A minibinder for a carboxypeptidase regulatory-like domain-containing protein

A surface that mixes aromatic rings, prolines and charged groups poses a double problem of recognition. A partner must cover the nonpolar patches while compensating the polar groups that it takes away from water. Here such a surface, made largely of loops, belongs to a carboxypeptidase regulatory-like domain-containing protein from Planctomycetota, and the partner is a helical minibinder of 70 residues.

Target sequence: MFHRIARPSWLIGLSLLLVCGCGKPPFVPVTGTVTMNGQPLAQCKVGFFPDGEFDPDRSGYGFGITDAQGKYEIQHPQGEKGIYPGSYKITLVLWVDSKGNVLPFDTKPSEVKGGVKNKLPAKYESPSSTPESVVVPSGGTTKDIAVAG

Starting binder: SLFGLSREELKTAVEILKEFEKKRDFDEEKIIKEFRKKLGREEPIEKMKGFVKYYPEYLLYMLEKVLEKN

Here is the predicted structure of the unmutated complex.
């Protein structure tokens, strides 16, 4: 009998159904900036490598790409924003060609004449050698990174 | 054992991934080809495929840490 509903109760119900994502990992937001000698670095790939206990069923790796203002946001490689809380080693890669031109982060190195090099000091390229780390709390964090070079 | 790898297979997988790291070229198809050639079993390769595709740097990092622990 009731065929006209003007109230938003159905939208509230749909919103409650959307919380079915409660079965997903509790990703938290991580953002920040990357500078080198005070200058923002664009196209820098920021890699977060878990430094604690491994869980192969729940990858903890995340990455961000810096924009023109050197700002990044961590995401899963498949696109979901955020990362698990925990301890991380942080890598920084800014690829350049043999002439020193900055390359996009998604460049295929095998397609670059003369190969690619990292504009940043080599120690930042590997989680085993990087001096950068962070503990990501359950509420997320902002991690600014200043590279001297 | 991580991904069902024996210790010898773990060491071989690390050696393969390290060569791609040196080239700065974690190419999925080339990595899987080398794994098939040198590991000789599909089971651990199937378990690693998602990591090779999306997180090859993290795969190497995980395998290295497990190898060091043993």
């Amino acid at each position: 009998m009731f065929h006209r509903i003007a109230r938003p109760s159905w939208l509230i119900g749909l919103s409650l159904l959307l919380v079915c994502g409660c079965g997903k990992p509790p990703f938290v937001p991580v953002t920040g900036t990357v500078t080198m000698n005070g200058q923002p670095l664009a196209q820098c790939k920021v890699g977060f490598f878990p430094d604690g206990e491994f869980d192969p069923d729940r990858s903890g790796y995340g990455f961000g790409i810096t924009d023109a203002q050197g700002k990044y946001e961590i995401q899963h490689p498949q696109g979901e924003k955020g990362i698990y809380p925990g301890s991380y080693k942080i890598t920084l890669v800014l690829w350049v060609d043999s002439k020193g031109n900055v390359l996009p982060f998604d460049t295929k190195p095998s397609e670059v004449k003369g190969g690619v090099k990292n504009k940043l000091p080599a120690k930042y390229e590997s989680p085993s050698s990087t001096p950068e780390s962070v503990v990501v709390p359950s509420g997320g964090t902002t991690k600014d990174i200043a590279v001297a070079g | 054992s991580l991904f069902g790898l024996s210790r010898e297979e773990l060491k071989t997988a690390v050696e393969i991934l390290k060569e791609f790291e040196k080239k700065r070229d974690f190419d999925e198809e080339k990595i899987i080809k080398e794994f098939r050639k040198k590991l000789g079993r599909e089971e651990p390769i199937e378990k690693m495929k998602g990591f090779v595709k999306y997180y090859p740097e993290y795969l190497l990092y995980m395998l290295e840490k497990v190898l060091e622990k043993n």

All structures are computed, and each change in binding reflects how a predictive model rates the interface, with nothing measured. Every candidate is made by mutating the running best binder and is compared with it.

Candidate 1. The status of L2W, D25S and Y61M is diminished predicted affinity versus the starting design. In that design, binder Leu2 rests on target Pro56 and binder Asp25 on target Ser110. Binder Tyr61, in helix 4, lies against the target's Phe49, Phe54 and Pro127 and hydrogen-bonds to its Asp51. Methionine has neither the ring nor the hydroxyl for this role, but the mutant cannot be placed reliably on the target, and the loss cannot be assigned to any one mutation.

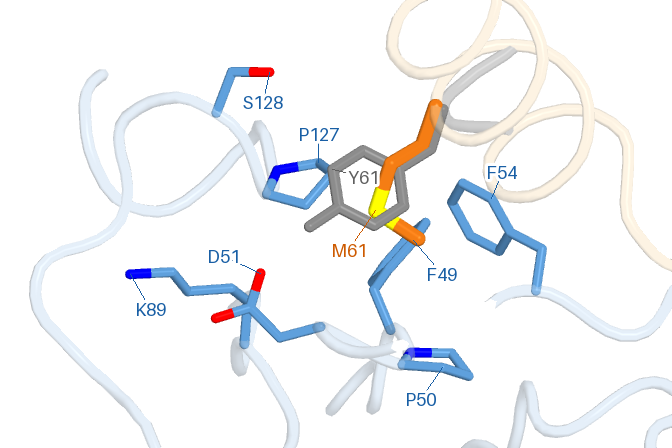
Y61M is overlaid on the earlier pose near target Phe49, Asp51, Phe54 and Pro127, with the old side chain gray, the new one orange and target residues blue. The close-ups each come from a single predicted structure, whose polar contacts are dashed; some don't hold up in repeat predictions, and the text doesn't count them.

Candidate 2. F51Y is predicted to make the design a tighter binder than the running best. Binder Phe51, in helix 3, packs against target Pro56, whereas the tyrosine only grazes it. Binder Tyr58 gains a contact with target Gly60, binder Tyr55 and Tyr58 leave target Ser59, and binder Leu2 leaves target Pro56. A hydroxyl may suit a partly exposed position, although these contacts do not clearly explain the gain. F51Y is carried forward.

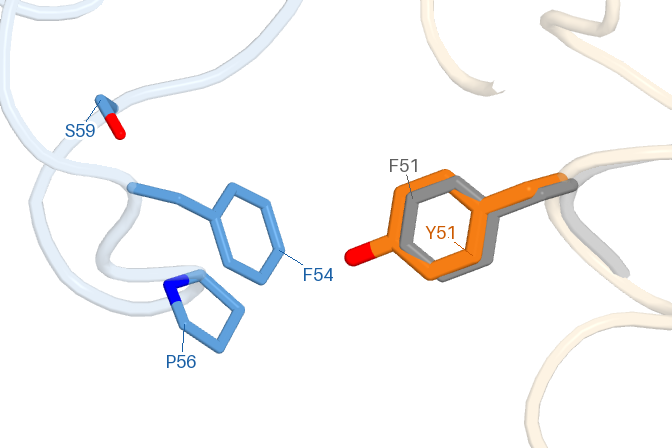
F51Y is shown beside target Phe54, Pro56 and Ser59.

Candidate 3. In summary, R24Y is a predicted setback. Arg24, in a binder loop, lies along the target's Pro109, Val116 and Glu125, with a hydrogen bond to the Val116 backbone and a salt bridge to Glu125. Tyrosine stays against the latter two residues, trades target Pro109 for Trp95 and hydrogen-bonds to Glu125. Binder Tyr58 also loses target Phe49 and Gly60. In this setting the new contacts apparently fail to repay those given up, and the mutation is set aside.

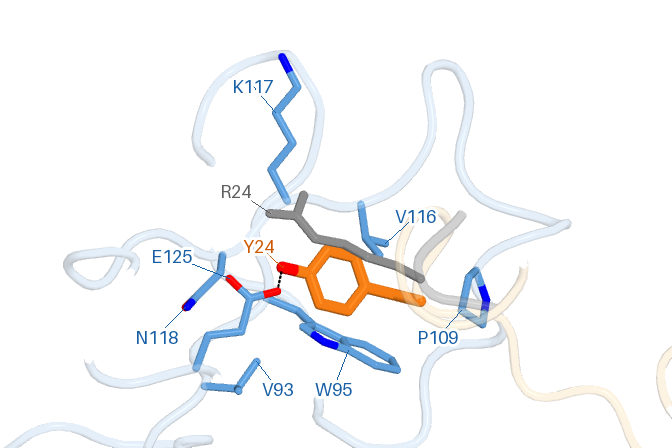
R24Y is shown among target Trp95, Pro109, Val116 and Glu125.

Candidate 4. E15K, R24Y and Y55Q leave the design a far stronger binder in the prediction. Binder Tyr24 again meets the target's Trp95, Val116 and Glu125, with the same hydrogen bond, and now reaches its Lys117 and Asn118 too. At binder loop position 55, glutamine keeps the tyrosine's contacts with target Tyr61 and Pro77 but gives up packing and hydrogen bonding with target His76. Binder Tyr61 gains a hydrogen bond to the backbone of target Pro50, while binder Tyr58 loses target Phe49. Position 15, in binder helix 1, has no lasting target contact in either form. Since R24Y alone is unfavorable, the gain depends on one or both of its companions; perhaps the smaller glutamine lets the binder settle more closely. All three mutations join the running best.

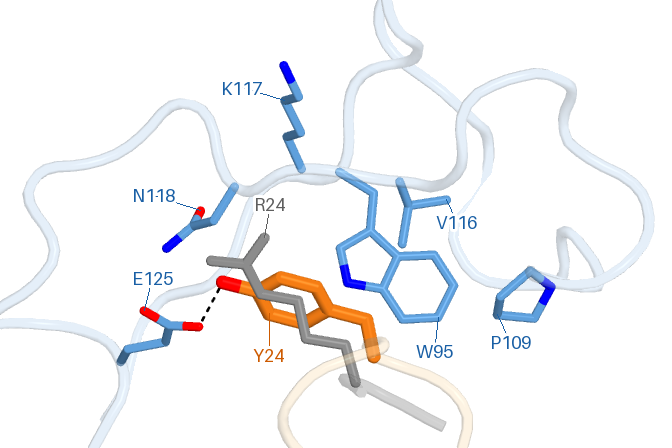
R24Y is shown with target Trp95, Val116, Lys117, Asn118 and Glu125.

Candidate 5. With Q55W, predicted affinity is greatly diminished versus the running best. Binder Gln55 fits against target Tyr61 and Pro77, but the tryptophan variant has no dependable pose. The rigid indole may be hard to accommodate here, though the uncertain structure cannot establish a clash.

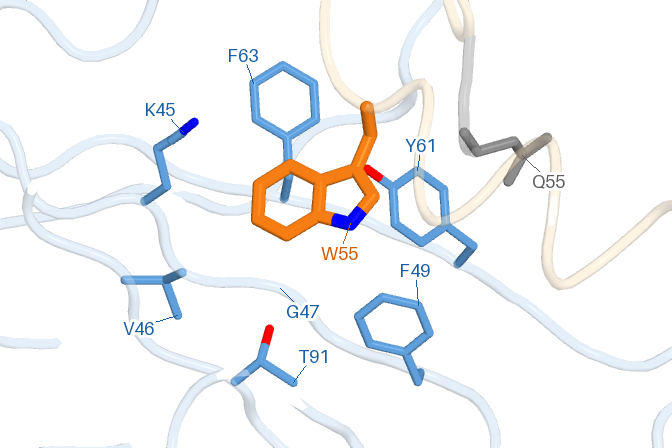
Q55W is shown near target Lys45, Phe49, Tyr61 and Phe63.

Candidate 6. Y54V is expected to make the design a much looser binder. Tyr54, in binder helix 3, lies against target Gln78. Valine touches target Pro77 instead, and binder Tyr58 loses target Gly60. The short, branched side chain probably lacks the reach of the ring, and valine is also generally less comfortable in a helix.

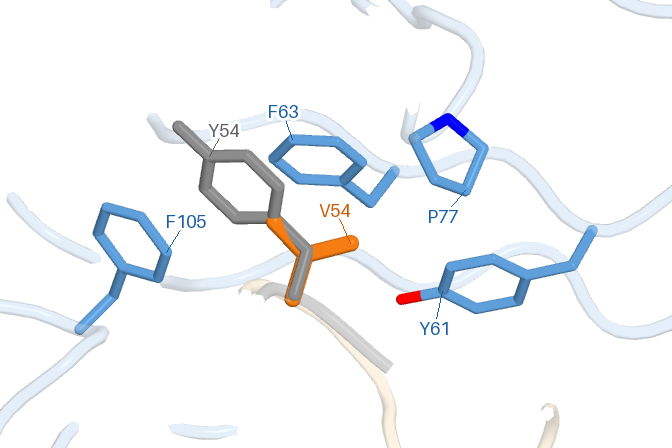
Y54V is shown near target Tyr61, Phe63, Pro77 and Phe105, with the old binder overlaid on the new pose.

Candidate 7. D25I, E57F and V66K amount to a large computed setback. In binder helix 4, Phe57 keeps the glutamate's contact with target Phe49 but cannot replace its salt bridge to target Lys45. Binder Ile25 touches target Ser110 as well as Pro109, and binder Lys66 loses the valine's marginal contact with target Phe54. That ring gains binder Leu2 but loses binder Tyr61 and Lys65, while binder Tyr24 leaves target Asn118. The broken ion pair is a plausible cost, although its share is not isolated.

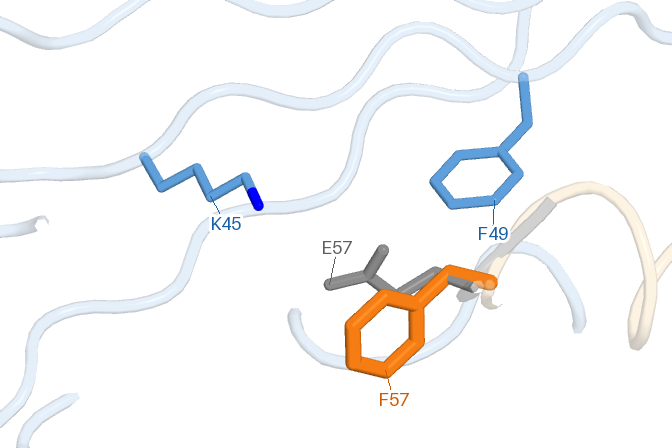
E57F is shown beside target Lys45 and Phe49.

Candidate 8. Y24L, Y54T and Y58V leave a far weaker binder in the model. They remove the rings that meet the target's Trp95 patch, its Gln78 and, in the case of binder Tyr58, its Pro50, Phe54, Gly60 and Tyr61. No trustworthy pose emerges. Losing so much aromatic surface at once is a likely cause, but the individual contributions are unknown.

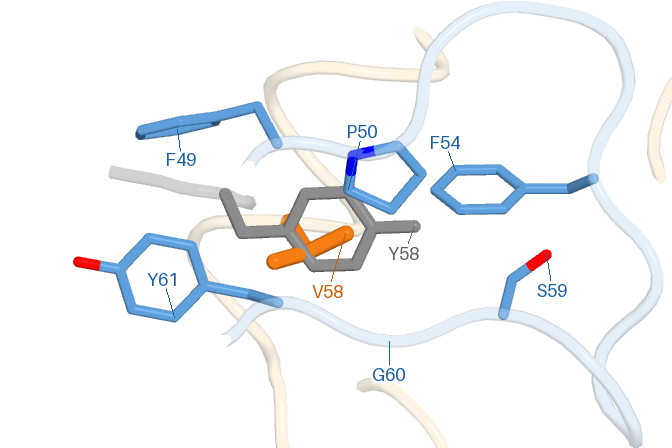
Y58V is shown among target Phe49, Pro50, Phe54, Gly60 and Tyr61.

Candidate 9. The status of Y24R, Y61L and V66A is sharply diminished predicted affinity. The binder adopts a different pose, in which none of the new residues holds a contact with the target. Binder Val66 only brushes target Phe54 to begin with, so the likelier costs are the packing of binder Tyr24 and Tyr61 and their respective hydrogen bonds to target Glu125 and Pro50. Arginine does not recover its earlier salt bridge in this combination.

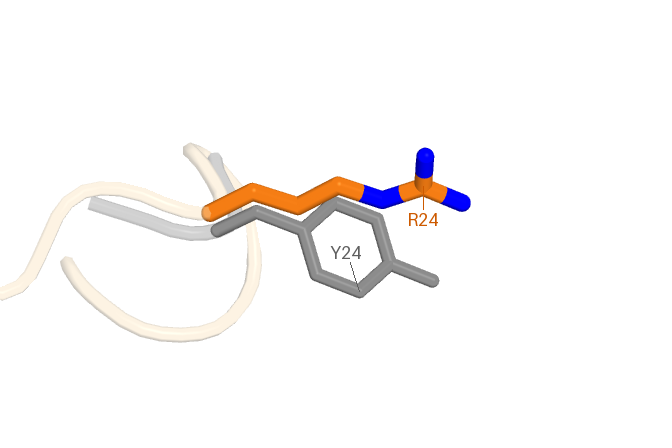
Y24R is shown with the old binder overlaid on the new pose and no target residue near enough to draw.

Candidate 10. G50S, Y58D and M62I are predicted to make binding much looser. The pose shifts, and binder Ser50 meets target Pro77 and Gln78, where glycine has no regular partner. Binder Asp58 touches the target's Phe49 and hydrogen-bonds to its Tyr61, but abandons its Pro50, Phe54 and Gly60. Binder Ile62 adds target Phe49 and Tyr61 to the methionine's contact with Phe54. Despite further gains elsewhere, binder Tyr24 loses the target's Trp95 and Asn118 and the hydrogen bond to Glu125. A carboxylate on this aromatic patch may cost more in lost hydration than the new contacts return.

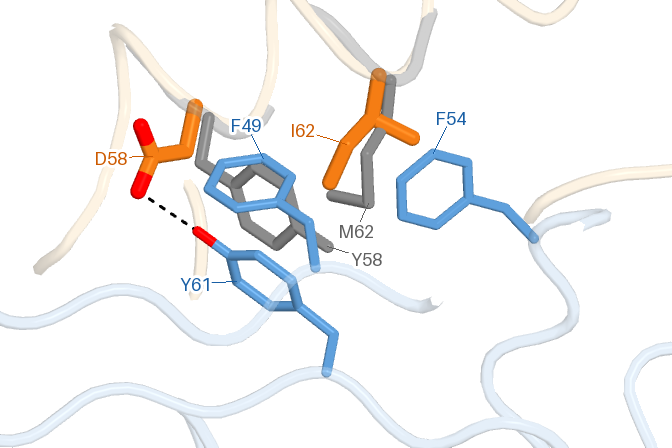
Y58D and M62I are shown with target Phe49, Phe54 and Tyr61, with the old binder overlaid on the new pose.

Candidate 11. Taken together, Q55N, E57Q and M62I are a predicted setback. The shorter binder Asn55 keeps target Tyr61 but no longer reaches Pro77. Binder Gln57 exchanges the salt bridge to target Lys45 for a hydrogen bond to the backbone of target Glu125, and binder Ile62 stays on target Phe54. New hydrogen bonds join binder Asp25 and Tyr54 to target Ser110 and Gln78, respectively. However, binder Tyr24 loses packing against target Asn118 and Glu125, and binder Tyr61 loses its bond to target Pro50. Even conservative mutations appear able to unsettle distant contacts.

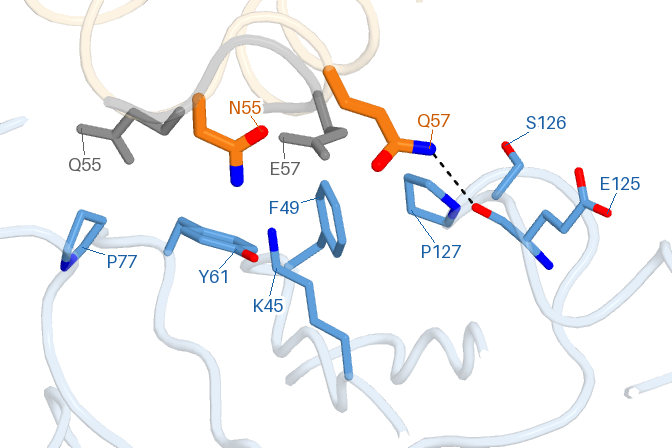
E57Q and Q55N are shown with target Lys45, Phe49, Tyr61, Pro77 and Glu125.

Candidate 12. Y61V leaves the design a much weaker predicted binder, with no reliable placement on the target. Valine presumably cannot span target Phe49, Phe54 and Pro127 as the ring does, and it has no hydroxyl to offer the backbone of target Pro50. This single mutation isolates the importance of binder Tyr61, in keeping with the earlier combinations containing methionine or leucine there.

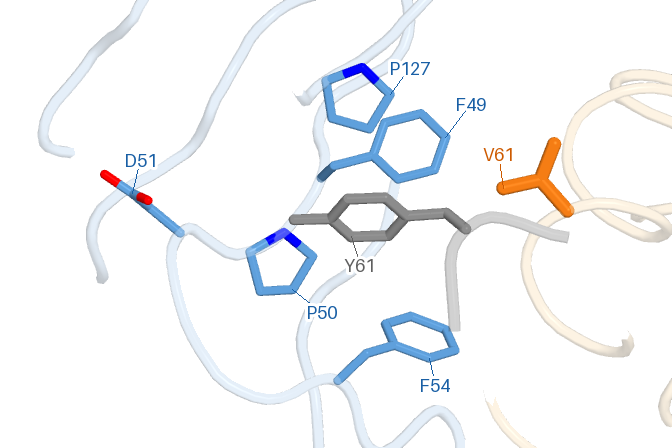
Y61V is shown among target Phe49, Pro50, Asp51, Phe54 and Pro127.

Candidate 13. With D25L, computed affinity falls far below that of the running best. Binder Asp25 rests on target Pro109, whereas leucine only skims that residue and target Ser110. The neighboring binder Tyr24 loses target Asn118, as it does in the candidate containing Ile25. Aspartate may help to shape the binder loop, but these modest contact changes do not fully explain so large a loss.

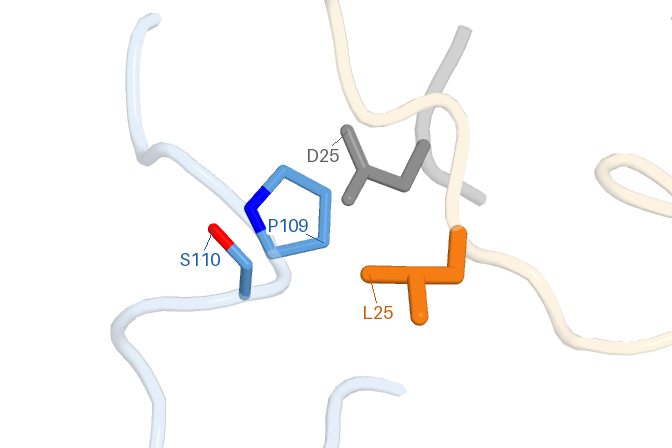
D25L is shown beside target Pro109 and Ser110.

Candidate 14. Q55M is expected to make the design a far looser binder. Methionine keeps target Pro77 but moves from the target's Tyr61 to its Gly62 and Phe63, and the pose shifts. Binder Tyr58 gains target Phe49 and binder Met62 gains target Tyr61, while binder Tyr24 loses target Asn118 and all contact with target Glu125. The nonpolar side chain may favor a different niche at the expense of the wider fit.

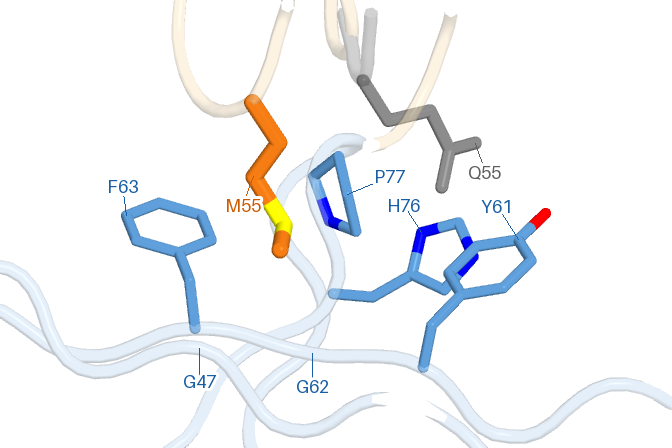
Q55M is shown with target Tyr61, Gly62, Phe63 and Pro77.

Candidate 15. In summary, Y24E is a large predicted setback. Glutamate touches only target Pro109, leaving the whole patch that tyrosine covers around target Trp95 and Val116. Binder Asp25 loses target Pro109, and binder Glu57 loses its salt bridge to target Lys45. New contacts from binder Leu2 to target Phe54 and binder Tyr58 to target Phe49 do not compensate. Repulsion from target Glu125 is a reasonable inference, since both arginine and tyrosine can bond to that carboxylate.

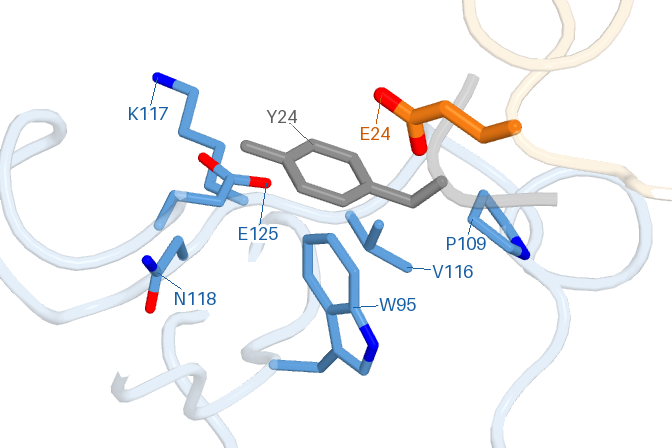
Y24E is shown among target Trp95, Pro109, Val116 and Glu125.

Candidate 16. E57R, Y58T and M62S leave a much weaker binder in the prediction. The pose is different, with binder Arg57 paired to target Glu125 in place of the glutamate's bridge to target Lys45. Binder Thr58 touches the target's Phe49 and Tyr61 but loses its Pro50, Phe54 and Gly60, while binder Ser62 still meets target Phe54. Charge reversal and reduced nonpolar surface could both contribute, and their effects cannot be separated.

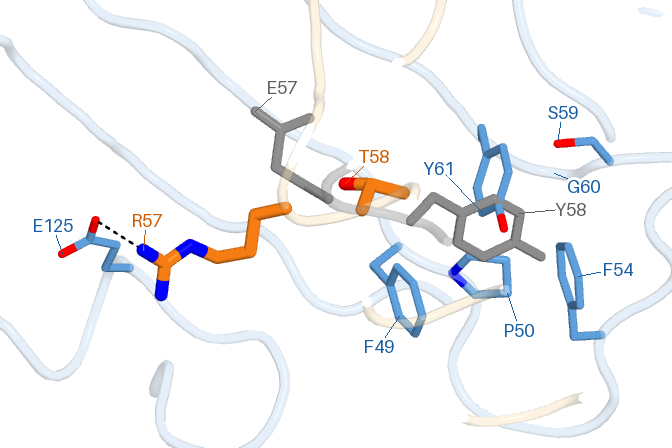
Y58T and E57R are shown near target Phe49, Phe54, Tyr61 and Glu125, with the old binder overlaid on the new pose.

The best design overall is candidate 4, which carries E15K, R24Y, F51Y and Y55Q. Its interface is modelled with confidence, and it is predicted to bind far better than the starting design.

Final binder: SLFGLSREELKTAVKILKEFEKKYDFDEEKIIKEFRKKLGREEPIEKMKGYVKYQPEYLLYMLEKVLEKN

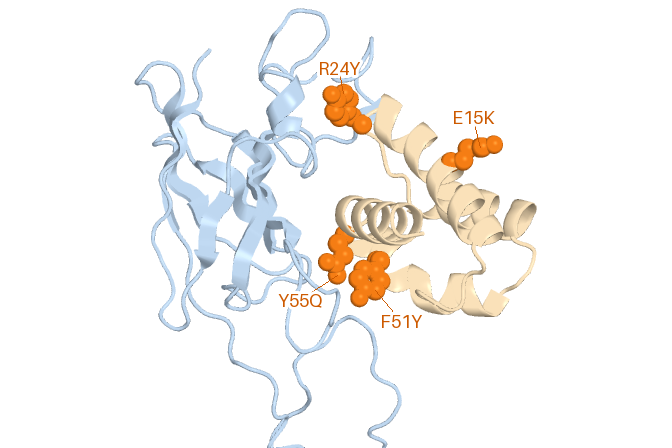
The final complex is shown with the target pale blue, the binder pale orange and the side chains that differ from the start as orange spheres.

The predictions favor a binder that covers two patches with tyrosines, whose rings supply packing and whose hydroxyls can meet nearby polar groups. At one patch, binder Tyr58 and Tyr61 cover the surface around target Phe49, Pro50 and Phe54, with binder Met62 and Lys65 alongside. Binder Glu57 pairs with target Lys45, although its value is tested only in combinations. At the other patch, binder Tyr24 lies against target Trp95 and Val116 through Asn118 and hydrogen-bonds to target Glu125. It comes out ahead of arginine only in the company of Lys15 and Gln55.

Around these anchors, the predictions favor aspartate at binder position 25, tyrosine at 51 and 54, and the polar, flexible glutamine at 55. They disfavor smaller side chains in place of the interface tyrosines, a negative charge at 24, aliphatic residues at 25, and tryptophan or methionine at 55. They also give little reward to added contacts that come with a displaced pose or a loosened hold by binder Tyr24.